# Substitutions in a minibinder against a bacterial general stress protein

The target was a bacterial general stress protein containing an FMN-binding split barrel domain.

Target sequence: MSSEIIEKSSALVTRSFTGVLGTVDENGVPQLKAMIKTSATGLKEFWFCSNTSSRRVVHIQRNPNASLYFYDEKTFEGLMLTGKAEVSYDDAKRKEFWNDGMKIYYPLGCTDPDFALIKFTAVRGNYYHGLKNTDFDI

Starting binder sequence: MKFEDFSDPEELLYKLRLLPDAYKELFKDKKLSNEQFGKNLEKYAKENGISDDEAKAFFEFYFG

Modelled complex:
């Protein structure tokens, strides 16, 4: 039973402002980018904001395989989540994740065609702390 | 928008560190409406001398 591991992984996610999103480019090369964790539902579903033209959006539309990494160097904890990503322009979700501070960057508001969302859905995790690491299913 | 678009990159980097702190503080209150979140972020930017171009750089860094 990995109940403690899930609790510690969830705590790490909760205190993290950003996660590192891993995507795969057209040559099969892993690409990494720090992304603001706009929304997290447990360890299963994460949302990020990104430009339509960003590398991540282009990569995900070609190859949905992705990973998401969080860490805390003060506690020596690391969490890698692996799964799938997809790009979304869903009106309800864009409205939910929109804030009016973004208007300076997306002048057309939450329906700005450059305002894209990335949804990451985790299927497995690996949690590191101290001298141990543990694989688990989401 | 890129770093070379600014005449003083050290000042830009300092100001860009302030916006993550503001975002973190605003994320703690999950009950804020989108309008109130935006007003609080604008207030923070004004109080700390963060220009529109500097705020755009923050969004470009994370969303670009």

All structures and effects on binding described here were computed, and none has been tested by experiment.

1. Phe59→Thr replaced a ring on the binder's third helix that lay against target Gly101, Met102, Ile104 and Tyr105. The substitution was predicted to be damaging, and the starting sequence remained the baseline. No reliable bound arrangement emerged, probably because the small, polar threonine could not cover this largely nonpolar patch.

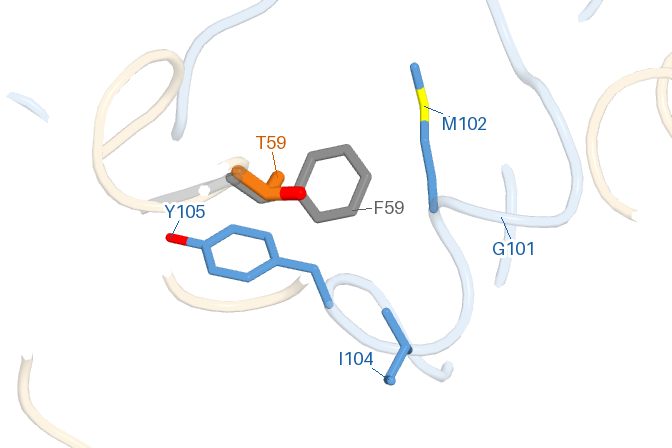
Phe59→Thr is shown beside target Gly101, Met102, Ile104 and Tyr105, with the old side chain gray, the new one orange and target residues blue. In every panel, a dashed line is a polar contact in that particular model; a bond that most other predictions lack is treated as absent in the text.

2. Gly38→Tyr added a ring to the second helix, where glycine had only grazed target Asp100 and Gly101. The predicted effect was damaging, and the binder could not be placed with confidence. There may have been too little room for tyrosine so close to the target.

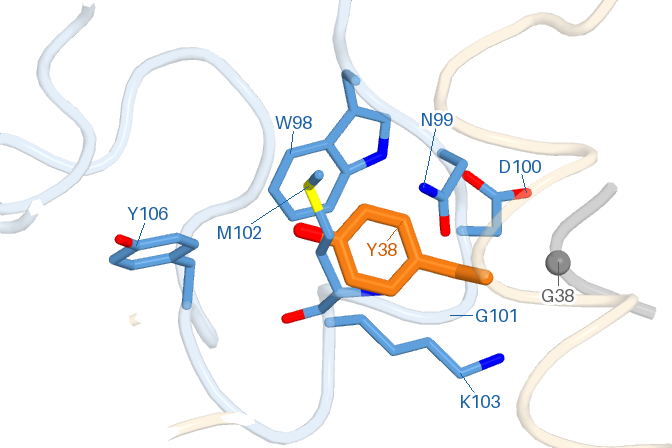
Gly38→Tyr is overlaid on the baseline pose near target Asn99, Asp100 and Gly101.

3. Asn34→Asp altered a second-helix residue that touched target Trp98 and Asn99 and hydrogen-bonded to the backbone of Lys95, Trp98 and Asp100. It was predicted to be damaging, leaving the binding geometry uncertain. Aspartate has nearly the same shape as asparagine, so a negative charge near the target's backbone carbonyls and Asp100 was a plausible cause.

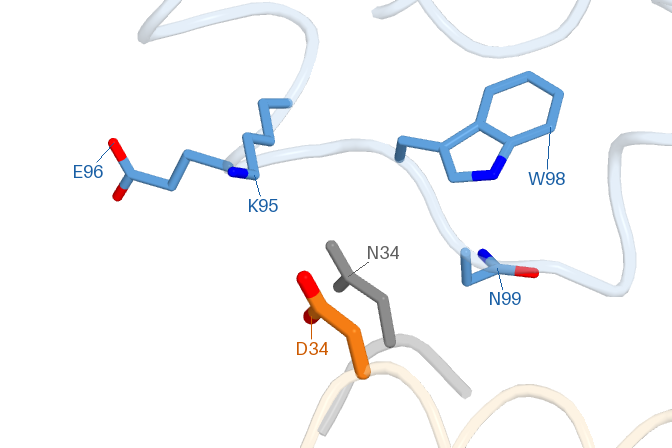
Asn34→Asp is overlaid on the baseline pose beside target Lys95, Glu96, Trp98 and Asn99.

4. Ala55→Val enlarged a third-helix side chain resting on target Ile104. This was predicted to be advantageous, and the design became the baseline. Valine itself only brushed Ile104, while binder Tyr62 gained contact with target Phe17. The benefit may therefore have come from a small shift in how the helix sat.

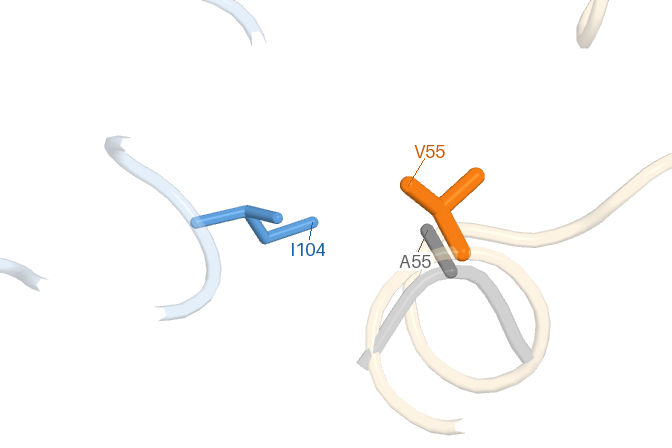
Ala55→Val is shown next to target Ile104.

5. Tyr23→Ile + Asp52→Met + Glu60→Ile changed the first and third helices. Binder Tyr23 had touched target Phe17 and hydrogen-bonded to Asn99, binder Asp52 had met target Ile104, and binder Glu60 had leaned on and hydrogen-bonded to target Tyr105. The combination was predicted to be severely damaging and gave no dependable complex. Loss of the tyrosine's contacts may have contributed, although no substitution was isolated.

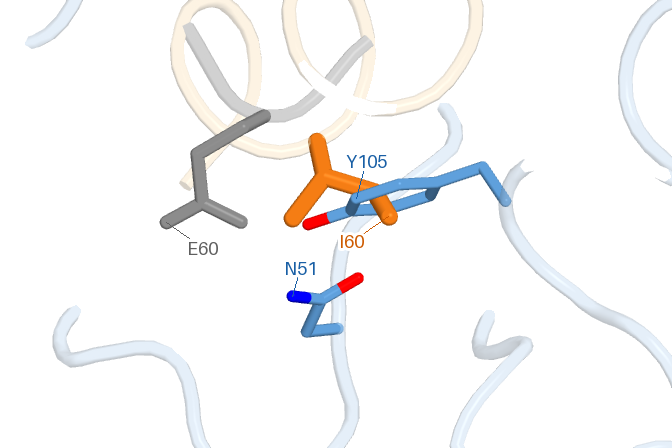
Glu60→Ile is overlaid on the baseline pose near target Asn51 and Tyr105.

6. Asn34→His + Tyr62→Val + Phe63→Ile replaced the asparagine beside target Trp98 and two rings at the end of the third helix. Binder Tyr62 had covered target Phe17, Thr18 and Ile36, while binder Phe63 had sat among target Cys49, Met102, Tyr105 and Tyr106. In the prediction, the set was highly damaging, with no convincing placement of the binder. The shorter, branched side chains probably could not fill the space left by the rings, though histidine may also have interfered.

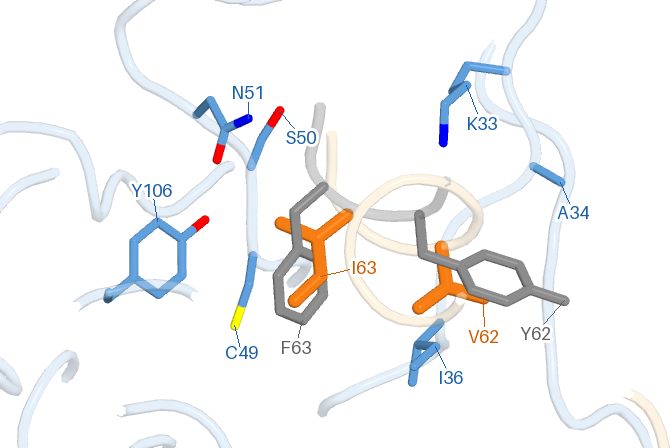
Tyr62→Val + Phe63→Ile is shown with target residues including Ile36, Cys49, Asn51 and Tyr106.

7. Phe61→Tyr added a hydroxyl to a third-helix residue whose backbone hydrogen-bonded to target Lys33. It was predicted to be tolerated, without a gain, and was not retained. The bond persisted, as would be expected of a contact made by the main chain.

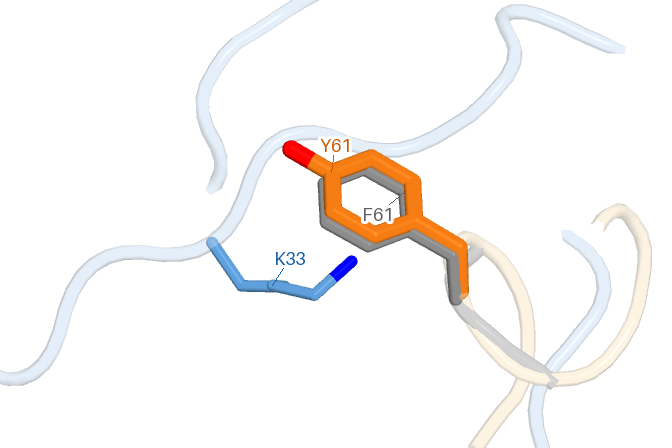
Phe61→Tyr is shown beside target Lys33.

8. Asp52→Ile + Phe59→Val + Tyr62→Glu altered third-helix residues that contacted, respectively, target Ile104, the target patch around Met102, and target Phe17, Thr18 and Ile36. Together they were predicted to be strongly damaging. No trustworthy complex was obtained. Shrinking one ring and exchanging another for a charge likely removed much of the nonpolar packing, but the individual effects were unresolved.

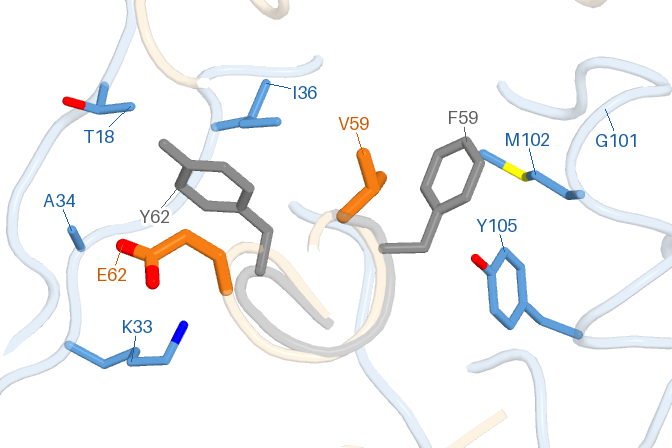
Phe59→Val + Tyr62→Glu is shown with target residues including Thr18, Ile36, Met102 and Tyr105.

9. Pro20→Gly removed a first-helix side chain that pressed against target Phe17. The substitution was predicted to be strongly advantageous and joined Val55 in the baseline. Glycine scarcely reached Phe17, and binder Tyr23 gained contact with target Ile36. Meanwhile, binder Phe58 and Tyr62 lost their respective contacts with target Ile36 and Phe17. Proline is rigid and cannot donate a helical hydrogen bond, so its removal may have let the helix settle more comfortably.

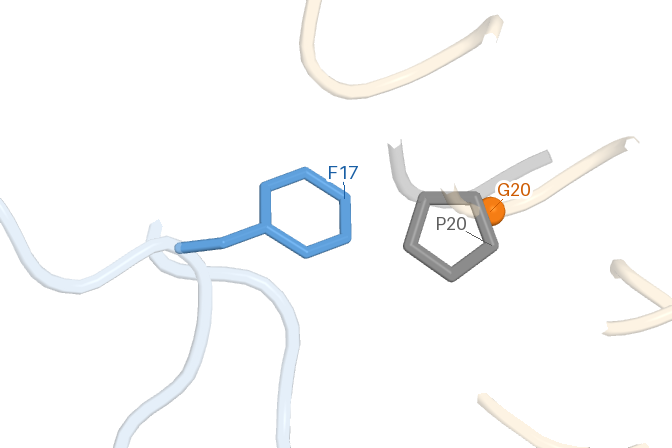
Pro20→Gly is shown next to target Phe17.

10. Leu41→Arg + Asp52→Lys + Phe59→Tyr changed a second-helix leucine that skimmed target Gly101, the aspartate on target Ile104 and the ring over the target's Met102 patch. The modelled effect was severely damaging. Arginine met Gly101, lysine stayed on Ile104, and tyrosine kept the ring's contacts while hydrogen-bonding to the Gly101 backbone. Binder Phe58 regained target Ile36, but binder Tyr23 lost both that contact and its bond to target Asn99. Local gains may thus have come at the first helix's expense.

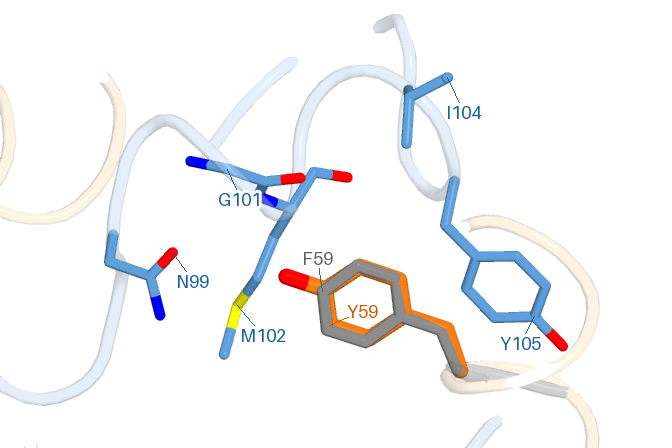
Phe59→Tyr is shown with target Asn99, Gly101, Met102, Ile104 and Tyr105.

11. Lys24→Gln removed the charge from a first-helix residue lying against target Phe17. Predicted to be tolerated, it left the baseline unchanged. Glutamine made the same contact, suggesting that the side chain's carbon stem mattered more than its tip.

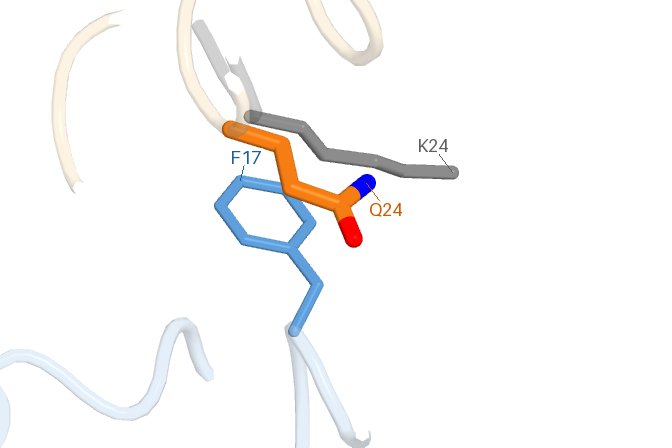
Lys24→Gln is shown beside target Phe17.

12. Glu60→Lys reversed the charge of the residue that touched and hydrogen-bonded to target Tyr105. The reversal was predicted to be neutral and was not carried forward. Lysine lost the bond but still rested on the ring, so that bond appeared to contribute little.

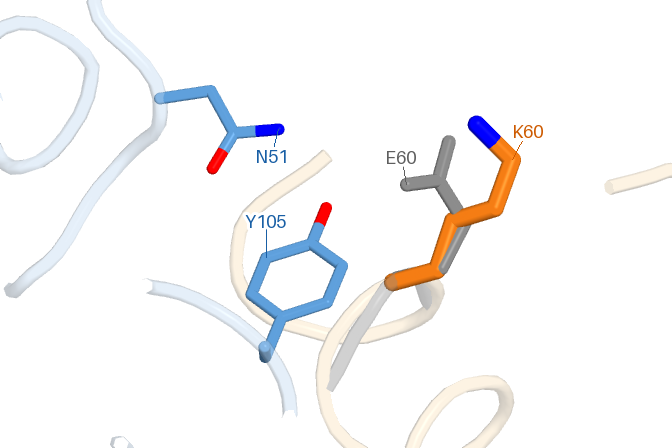
Glu60→Lys is shown near target Asn51 and Tyr105.

13. Tyr62→Phe took the hydroxyl off the ring covering target Thr18 and Ile36. This was predicted to be tolerated, and the baseline stood. Both contacts survived, implying that the ring did most of the work.

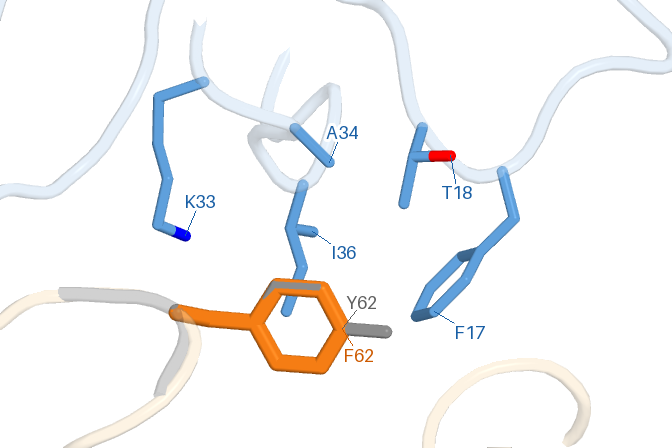
Tyr62→Phe is shown with target Phe17, Thr18, Lys33, Ala34 and Ile36.

14. Phe63→Tyr extended the ring lodged among target Cys49, Ser50, Met102, Tyr105 and Tyr106. Predicted binding was essentially unchanged, and phenylalanine was kept. Tyrosine preserved the packing and the backbone hydrogen bonds to target Ser50 and Asn51. The site apparently had room for a hydroxyl but gained nothing from it.

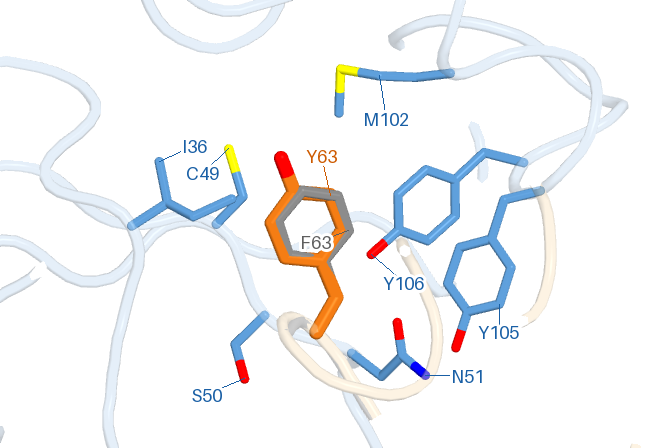
Phe63→Tyr is shown among target residues including Cys49, Ser50, Met102, Tyr105 and Tyr106.

15. Phe59→Trp enlarged the ring on target Gly101, Met102, Ile104 and Tyr105. The larger ring was predicted to be damaging. It hydrogen-bonded to the Gly101 backbone but lost Ile104, and binder Tyr23 no longer bonded to target Asn99. The Tyr59 design had traded the same hydrogen bonds, suggesting that extra bulk here disturbed the fit elsewhere.

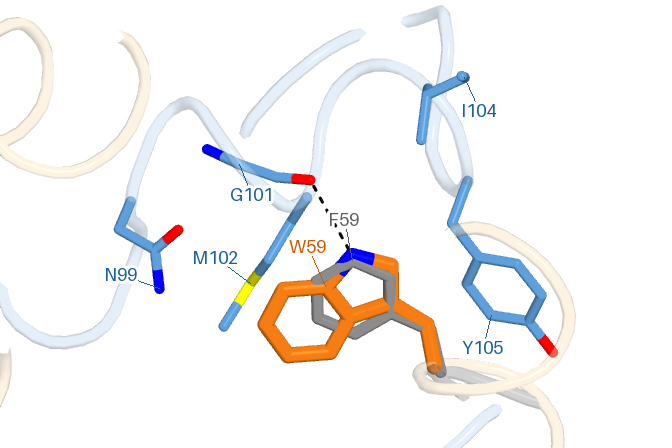
Phe59→Trp is shown with target Asn99, Gly101, Met102, Ile104 and Tyr105.

16. Tyr23→Phe + Gly38→Ala + Gly64→His altered the tyrosine engaging target Phe17, Ile36 and Asn99, the glycine near target Asp100, and the terminal glycine whose backbone bonded to target Arg56. The set was predicted to be highly damaging. Histidine kept that bond and added another to target Asn51, while alanine touched Asn99 and Asp100. However, binder Phe23 retained only Phe17, and binder Asn34 lost its backbone bond to Asp100. The missing hydroxyl or crowding by the new methyl group could have been responsible, though neither was tested alone.

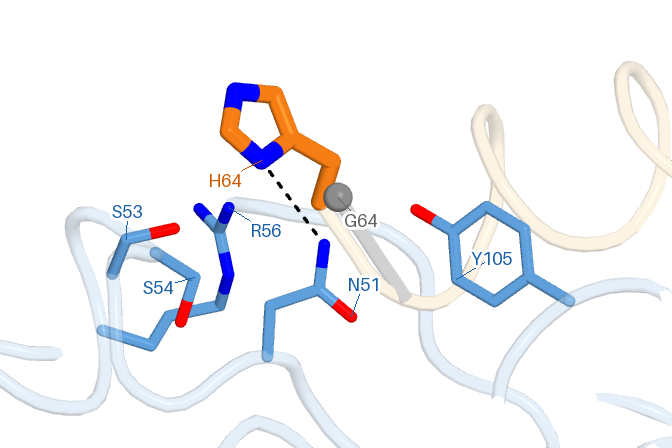
Gly64→His is shown near target Asn51, Ser53, Ser54, Arg56 and Tyr105.

17. Phe37→Leu replaced a second-helix ring resting on target Asn99. The exchange was predicted to be damaging. Leucine still touched Asn99, so the contacts did not explain the result, although a flat ring may have covered that residue better.

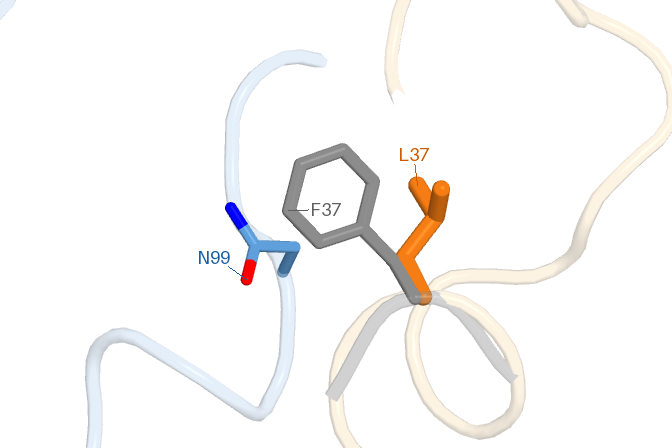
Phe37→Leu is shown beside target Asn99.

18. Lys24→Met + Lys56→Leu + Glu60→Met put nonpolar side chains in place of charged ones that touched target Phe17, Ile104 and Tyr105, respectively. Their joint effect was predicted to be severely damaging. Those residues stayed in contact, while binder Leu56 also reached target Tyr105 and binder Tyr62 regained target Phe17. The hydrogen bond to Tyr105 disappeared, but Glu60→Lys had lost it without penalty. The contacts therefore offered no clear cause; removing several charges from partly exposed positions was one possibility.

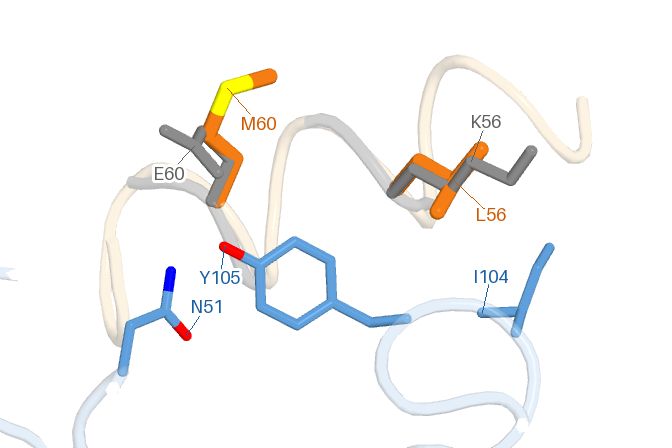
Lys56→Leu + Glu60→Met is shown with target Asn51, Ile104 and Tyr105.

19. Phe27→Met + Asn34→Ser + Phe61→Tyr changed a first-helix ring on target Thr38, the asparagine bonded to the target backbone at Lys95, Trp98 and Asp100, and the residue bonded to target Lys33. The combination was predicted to be advantageous and became the baseline. Methionine lay against target Phe17 and Ile36. Serine gave up the Lys95, Trp98 and Asn99 contacts but kept the backbone link to Asp100, adding bonds to that residue's backbone and side chain. Binder Tyr61 kept its bond and had been neutral alone, so the gain probably came from methionine's flexible packing, serine's new bonds, or both.

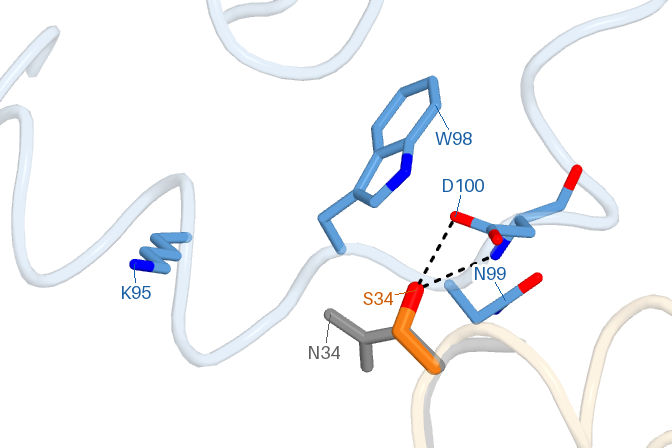
Asn34→Ser is shown with target Lys95, Trp98, Asn99 and Asp100.

The best design overall carried Pro20→Gly + Phe27→Met + Asn34→Ser + Ala55→Val + Phe61→Tyr, a set predicted to be strongly advantageous relative to the start.

Final binder sequence: MKFEDFSDPEELLYKLRLLGDAYKELMKDKKLSSEQFGKNLEKYAKENGISDDEVKAFFEYYFG

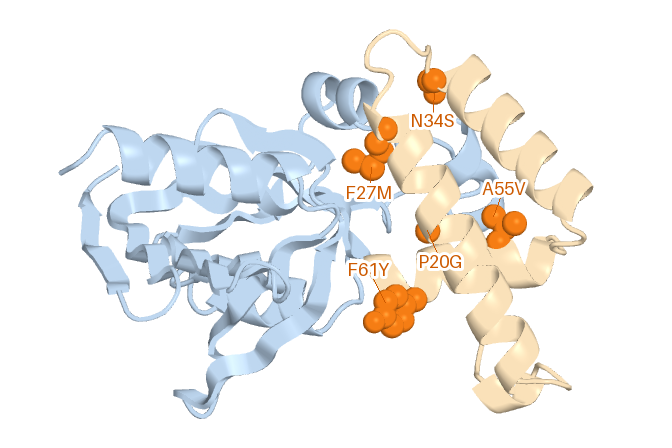
The final complex is shown with the target pale blue, the binder pale orange and the side chains that differ from the start as orange spheres.

The predictions favored a binder that covered the target's nonpolar patches with aromatic rings from its third helix. Binder position 59, against target Gly101, Met102, Ile104 and Tyr105, did best with phenylalanine. Either phenylalanine or tyrosine served at binder position 62, on target Thr18 and Ile36, and at binder position 63, near target Cys49 and Tyr106. On the same helix, valine was preferred to alanine at 55.

On the first helix, the predictions favored glycine over proline at 20, with Tyr23 and Met27 lying against target Phe17 and Ile36 and the tyrosine bonding to target Asn99. On the second, they favored Phe37, Gly38 and a small, uncharged hydrogen-bonding residue at 34, although Ser34 and Met27 were assessed only in combination. Binder positions 24, 60 and 61 accepted glutamine, lysine and tyrosine, respectively.

The changes to avoid in the binder, by these predictions, were shrinking or enlarging Phe59, placing bulk at 38 or a negative charge at 34, removing several interface rings together, and making positions 24, 56 and 60 all nonpolar.